# Minibinder mutants against a ribosomal subunit interface protein

A phenylalanine in a loop of the target, a ribosomal subunit interface protein from Candidatus Buchananbacteria, lay against two helices of the 63-residue starting minibinder. Nothing was measured in the lab: all structures and outcomes here were computed.

Target sequence: MNINFKRVDIILSEQQESRYLDKIQEICRFLKDFCPLGSGDLELGRTTVHHQGGDVFYAKARLNFPAKSFYVEKTAESIDAAFDIMKNRLDNEIRQYKDKLLAERRRGGRMRRLMKSFKFWDKLR

Starting binder sequence: DPELRRFIEEAQRLYRRLQQQQQQQQRRGFGDSEEASREFNREMPSTPEGRLVIAAFYLAILA

In silico complex, binder last:
């Protein structure tokens, strides 16, 4: 999956950058054949709006797929903490989305109506 | 199933082409990219090509 990486007012080693990108790529377990065609943005930085007495860091991610985009932004007192909180939320949102699609497959809904127009519908039952 | 695999492969090529068309229409910048991405996803089901890609995506993650 192609991830555009952006830094705002922070310094990261190549090793830190690679680690963050590798963690985002873990979503590929949900997206198999389409993971190489997915796209996204990862931005890590220091906010210009902060509370007195300390720095506030943020992590935000956007992932784009054919029927769905995910967007999560979180702040924390360190980049690593902000990223971890953001990543956990992102993983939960992806799981919830897959659960929603599974429920629509069983019960009916927008996904099921679209899929019935294609000859591979039997593969989903 | 060779037929299903071919369908998914065709859909992947089509999706890449649609993404390239979207990128050519995008303004530069993170904020504009986000709005463009949401609009792209909202418009996908309105065309036969977009519905084909969405179907292949559902097959890839649910089958």
């Amino acid at each position: 999956m192609n991830i555009n990486f952006k830094r705002v007012d922070i310094i990261l080693s190549e090793q830190q950058e690679s680690r963050y990108l590798d963690k985002i790529q873990e979503i590929c377990r949900f997206l198999k054949d389409f993971c190489p065609l997915g796209s996204g943005d990862l931005e890590l930085g220091r906010t210009t709006v902060h509370h007195q007495g300390g720095d506030v860091f943020y992590a935000k991610a956007r992932l784009n797929f054919p029927a769905k985009s995910f967007y999560v932004e979180k702040t924390a007192e360190s980049i690593d903490a902000a990223f971890d909180i953001m990543k956990n939320r992102l993983d939960n949102e992806i799981r919830q989305y897959k659960d929603k699609l599974l429920a629509e497959r069983r019960r009916g809904g927008r996904m099921r109506r679209l899929m019935k127009s294609f000859k591979f519908w039997d593969k989903l039952r | 199933d060779p037929e299903l695999r071919r369908f998914i492969e065709e859909a992947q090529r089509l999706y890449r082409r649609l993404q390239q068309q979207q990128q050519q229409q995008q303004r530069r910048g993170f904020g504009d990219s986000e709005e463009a991405s949401r609009e792209f996803n909202r418009e996908m089901p309105s065309t036969p090509e977009g519905r084909l890609v969405i179907a292949a995506f559902y097959l890839a993650i649910l089958a």

That phenylalanine, target F34, belonged to a hydrophobic patch with L31, L37, F65 and P66. Binder helices 1 and 3 covered this patch and reached the target's C-terminal helical region, while helix 2 lay along its strands. All mutations were in the binder, each made on the best design so far.

## 1. F7V and E34K

With F7V and E34K, predicted binding deteriorated versus the starting design. Binder F7 in helix 1 had packed against target F118 and F120, while binder E34 in helix 2 had touched target Y71 and formed a salt bridge with R62. Valine shortened the hydrophobic side chain and lysine reversed the charge. Either could have hurt, but the mutant could not be placed reliably on the target.

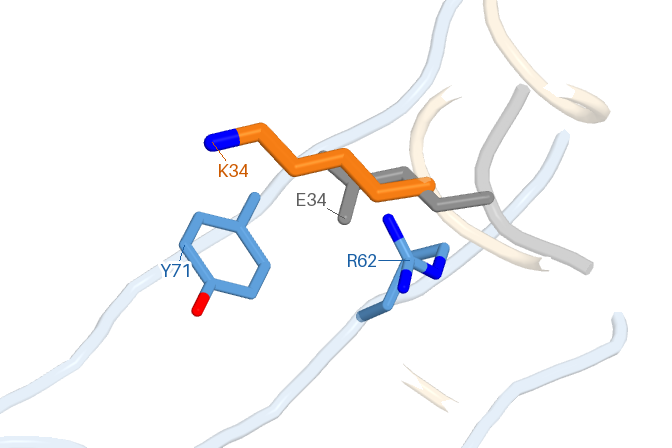
E34K near target R62 and Y71, with the old side chain gray, the new one orange and target residues blue. These views use one predicted model apiece and draw its polar contacts as dashes; the text follows the consensus of the predictions, so the two can differ.

## 2. F30G and S33N

Relative to the starting design, F30G with S33N seemed to disfavor the modelled complex. Binder F30, in a loop, had rested on target D41 and K60, and binder S33 in helix 2 had hydrogen-bonded to target R62. No dependable binding mode emerged. Glycine removed the ring and probably loosened the loop, whereas asparagine could in principle still hydrogen-bond.

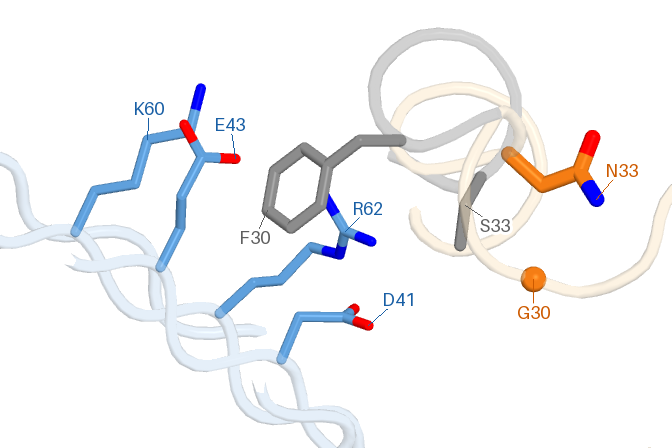
F30G and S33N laid onto the earlier pose, near target D41, E43, K60 and R62.

## 3. S37Y and N41T

S37Y with N41T was predicted to be affinity-neutral. In helix 2, binder position 37 traded its hydrogen bond to target N64 for tyrosine packing against R62 and N64. Binder T41 kept the asparagine's hydrogen bond to target S69 and also touched A67 and K68. The added packing may merely have offset the lost bond, and the starting design was kept.

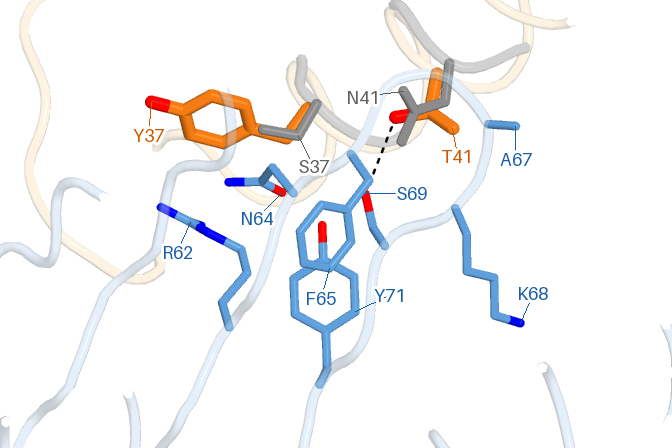
N41T and S37Y beside target R62, N64, A67, K68 and S69.

## 4. F30V and A55E

Swapped into the starting design, F30V and A55E severely impaired predicted binding. Binder A55 in helix 3 had sat against target M115 and F118, a greasy setting likely to penalize a charged glutamate. Valine at binder position 30 also offered target D41 and K60 less surface than phenylalanine. The mutant's placement was uncertain, and the two effects could not be separated.

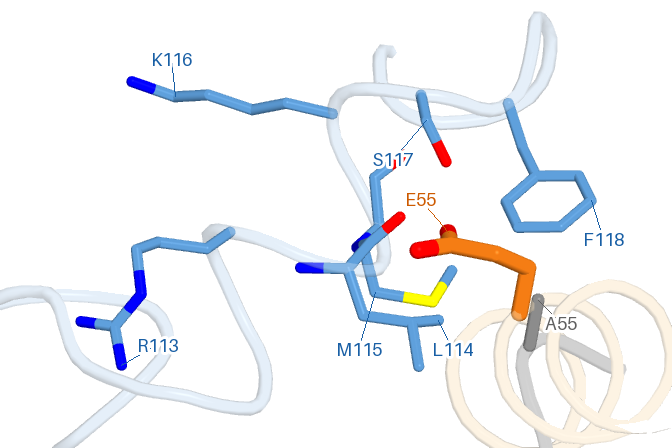
A55E laid onto the earlier pose, near target L114, M115 and F118.

## 5. F7W and F57L

On taking on F7W and F57L, the binder was expected to engage the target much more weakly. Binder F57 in helix 3 had lain among target L31, F34, F65 and P66, a space that leucine might underfill. Tryptophan at binder position 7 may instead have been too bulky beside target F118 and F120. No trustworthy pose was available to settle this.

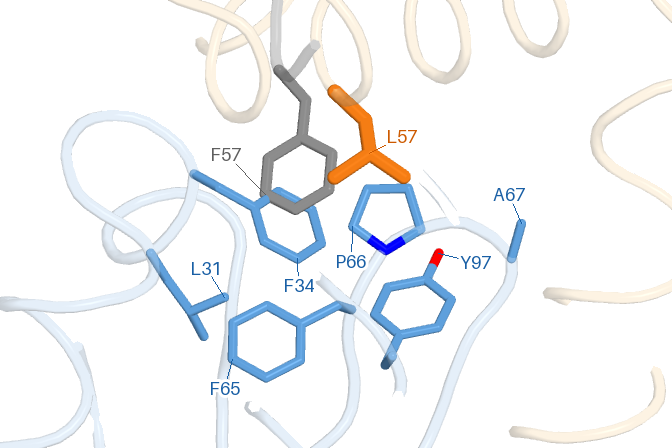
F57L among target L31, F34, F65 and P66.

## 6. N41H and Y58K

The N41H Y58K mutant was predicted to bind far more avidly than the starting design. In helix 2, binder H41 packed against target N64 and F65, replacing the asparagine's hydrogen bond to S69. In helix 3, binder Y58 had touched target L101, M111 and M115. Lysine kept only L101 and came near the like-charged R110.

The binder also shifted: its E3 and F7 left target F120, and its D1 lost a salt bridge to target K123. These contacts did not readily explain the gain, though shedding the tyrosine ring may have let helix 3 settle differently. Both mutations were carried forward.

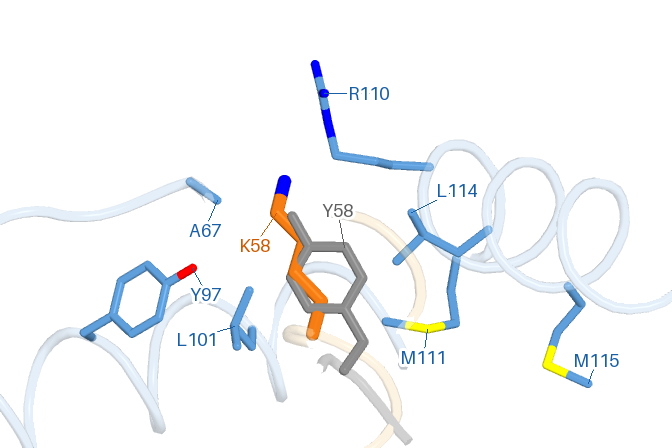
Y58K near target L101, R110, M111 and M115.

## 7. I61Y and L62Y

With I61Y and L62Y, computed binding deteriorated sharply versus the best design so far. At the end of helix 3, binder I61 had nestled among target L31, Y97, K98 and L101, and binder L62 against target L101, L102 and M111. The mutant found no convincing placement, perhaps because two rigid, hydroxyl-bearing rings crowded spaces suited to aliphatic side chains.

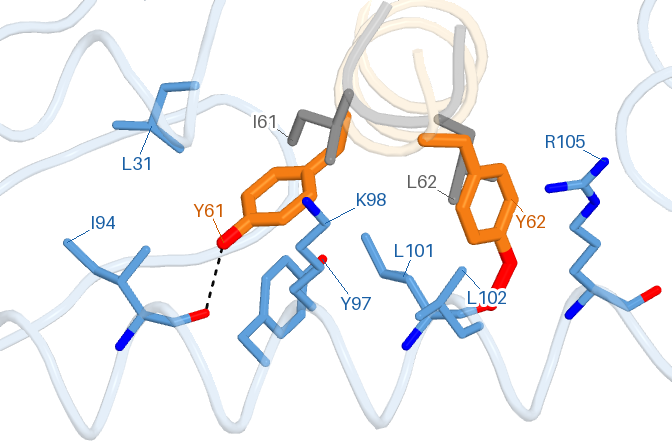
I61Y and L62Y near target L31, Y97, K98, L101 and L102.

## 8. E34N and A56W

Relative to the best design so far, E34N with A56W seemed to strongly disfavor the predicted complex. Asparagine removed the charge that had paired binder E34 with target R62, but also its likely repulsion from target D41. Binder A56 in helix 3 had lain directly against target F34, where tryptophan plausibly lacked room. The resulting pose was too uncertain to confirm this.

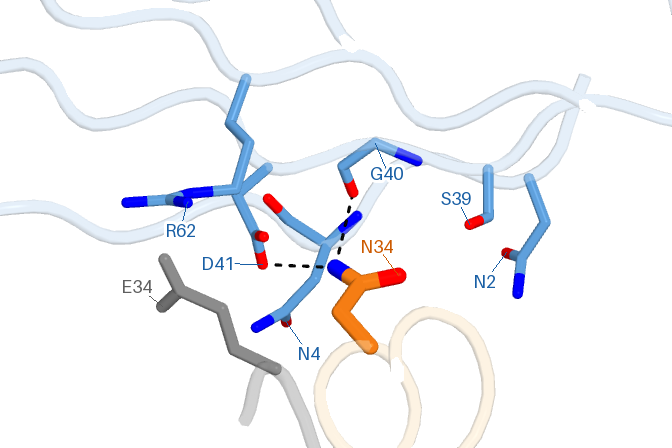
E34N near target D41 and R62.

## 9. R6Y and F57Y

R6Y with F57Y was computed to be strongly affinity-reducing. Binder R6 in helix 1 had been near target R125, so removing its charge looked harmless. Binder F57 had been surrounded by target F34, F65, P66, A67 and Y97, where burying a hydroxyl could be costly. That remained an inference, since no reliable complex was obtained.

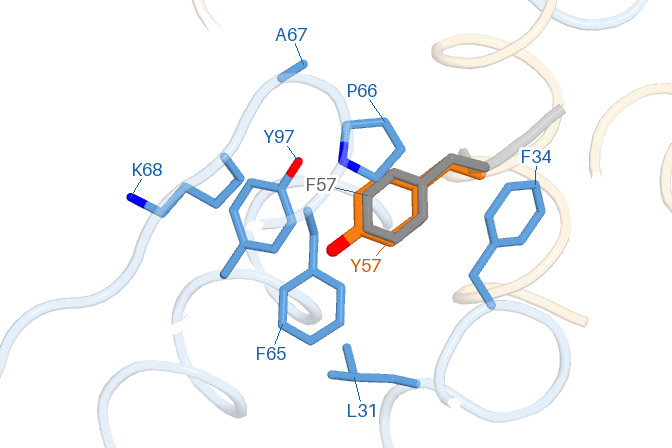
F57Y among target F34, F65, P66, A67 and Y97.

## 10. L4R and I61W

Introduced into the best design so far, L4R and I61W greatly impaired modelled binding. Binder position 4 in helix 1 went from no stable contact to grazing target M115. Binder W61 kept the isoleucine's partners and added target I94, but binder I8 and A60 lost target D33, and binder L59 lost target L114. The large ring may have pried neighboring contacts apart, consistent with the earlier mutant carrying tyrosine here.

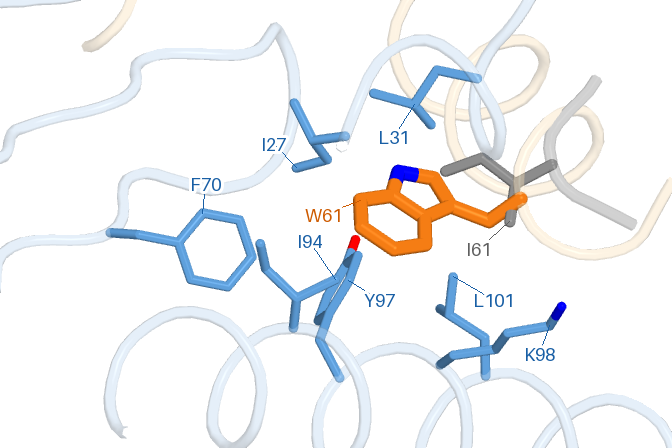
I61W among target L31, I94, Y97, K98 and L101.

## 11. Q12S and Q19I

With Q12S and Q19I, the binder's predicted engagement fell steeply. These helix 1 glutamines had hydrogen-bonded to the target backbone, Q12 at D33 and Q19 at L37. Binder S12 still touched target D33 and F34 but lost its bond and its packing on L37, while binder I19 only brushed L37. Serine was probably too short, and an isoleucine side chain cannot hydrogen-bond.

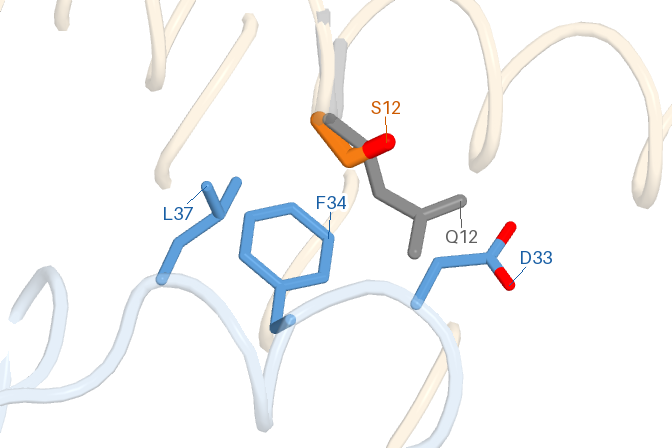
Q12S beside target D33, F34 and L37.

## 12. P45R and A60S

The P45R A60S mutant was expected to bind more avidly than the best design so far. Binder S60 in helix 3 kept the alanine's packing against target D33 and F34 and added hydrogen bonds to D33, including its backbone. Binder position 45 in helix 2 made no lasting target contact before or after.

Binder S33 and S37 regained hydrogen bonds to target R62 and N64, respectively. Binder E34 lost its salt bridge, but it and binder R38 also escaped like-charge approaches. The serine offered the most direct explanation, although replacing proline may have adjusted helix 2. Both mutations were carried forward.

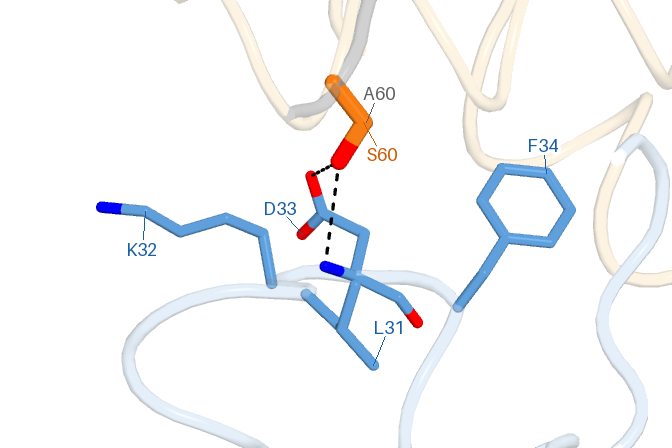
A60S beside target D33 and F34.

## 13. A56F and F57L

With A56F and F57L, predicted binding deteriorated greatly versus the best design so far. Binder position 56 left target F34 for L114 and F118. Binder L57 kept target F34 and P66 and gained L37, but lost F65, A67 and Y97. The binder shifted, and its Q12 and Y15 came off target F34. Moving the ring one position along helix 3 apparently disrupted the fit around that residue.

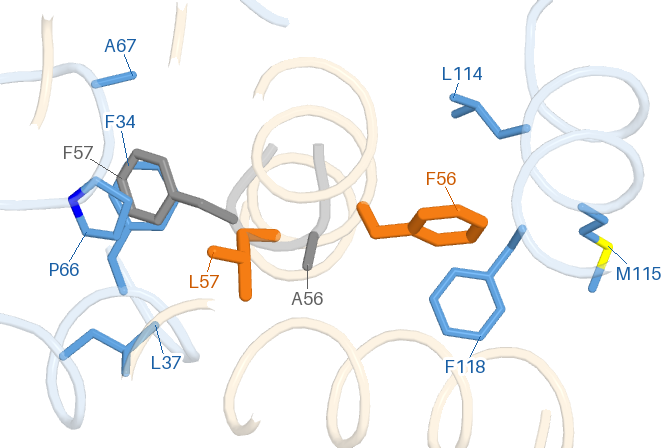
F57L and A56F near target F34, L37, P66, L114 and F118.

## 14. D32S and A63Q

Relative to the best design so far, D32S with A63Q seemed to leave computed complex formation about the same. Binder loop position 32 stayed off the target. Terminal Q63 gained a hydrogen bond to target D33, while binder S33 stopped packing against target R62. A bond from a mobile chain end may be worth little. Neither mutation was kept.

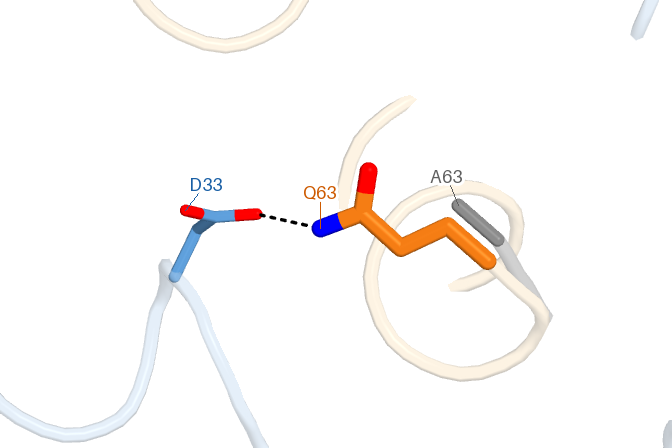
A63Q beside target D33.

## 15. S33N and A63Q

S33N with A63Q was modelled as affinity-neutral and was not retained. Binder N33 still packed on target R62 but switched its hydrogen bond to target D41, and binder Q63 again bonded to target D33. This tolerance of asparagine pointed toward F30G as the problem in mutant 2, although the backgrounds differed.

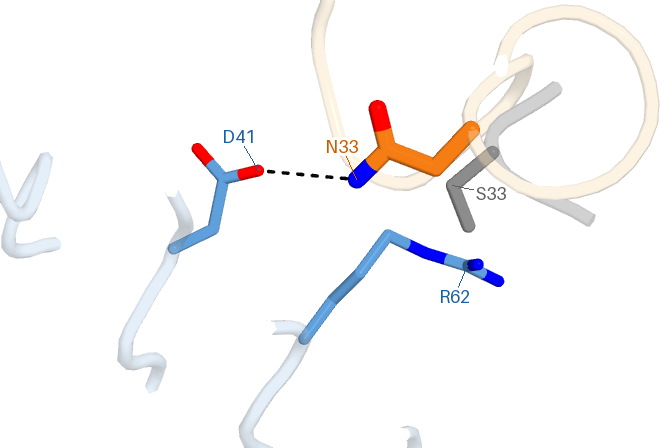
S33N beside target D41 and R62.

## 16. L52I and A63Q

Placed in the best design so far, L52I and A63Q did not appreciably alter predicted binding. Binder L52 in helix 3 had packed against target S117 and W121, whereas isoleucine only skimmed F120. Binder Q63 once more bonded to target D33. The lost packing was perhaps peripheral or offset by that bond, and neither mutation was adopted.

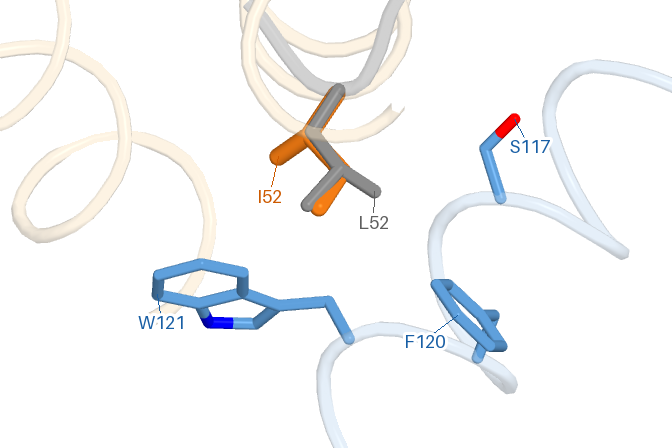
L52I near target S117, F120 and W121.

## What the predictions favored

The best design overall was mutant 12, carrying N41H, P45R, Y58K and A60S. It had a confidently modelled interface and was predicted to bind far better than the start.

Final binder sequence: DPELRRFIEEAQRLYRRLQQQQQQQQRRGFGDSEEASREFHREMRSTPEGRLVIAAFKLSILA

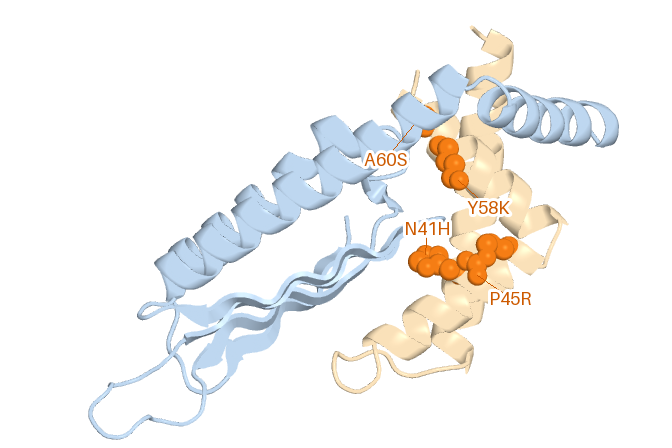
The final complex, with the target pale blue, the binder pale orange and side chains that differ from the start as orange spheres.

Because mutations came in pairs, preferences at single positions remained inferences. The predictions favored a close hydrophobic fit from binder helix 3: small A56 and aromatic F57 against target F34, and aliphatic I61 and L62 around target L101. Binder F7 covered target F118 and W121, and binder F30 lay across the strands near target R62.

Polar side chains appeared useful where they reached the target backbone: binder Q12 and S60 at target D33, binder Q19 at target L37, and binder H41, in the final model, at target F65. Lysine at binder position 58 accompanied the largest predicted gain, while positions 32, 33, 37, 52 and 63 tolerated the changes tried in neutral mutants.

The predictions argued against large rings at binder positions 56, 61 and 62, glutamate at 55, replacing F7, F30 or F57, and losing the Q12 and Q19 hydrogen bonds. Extra contacts alone did not ensure better predicted binding, especially when the fit around target D33 and F34 suffered.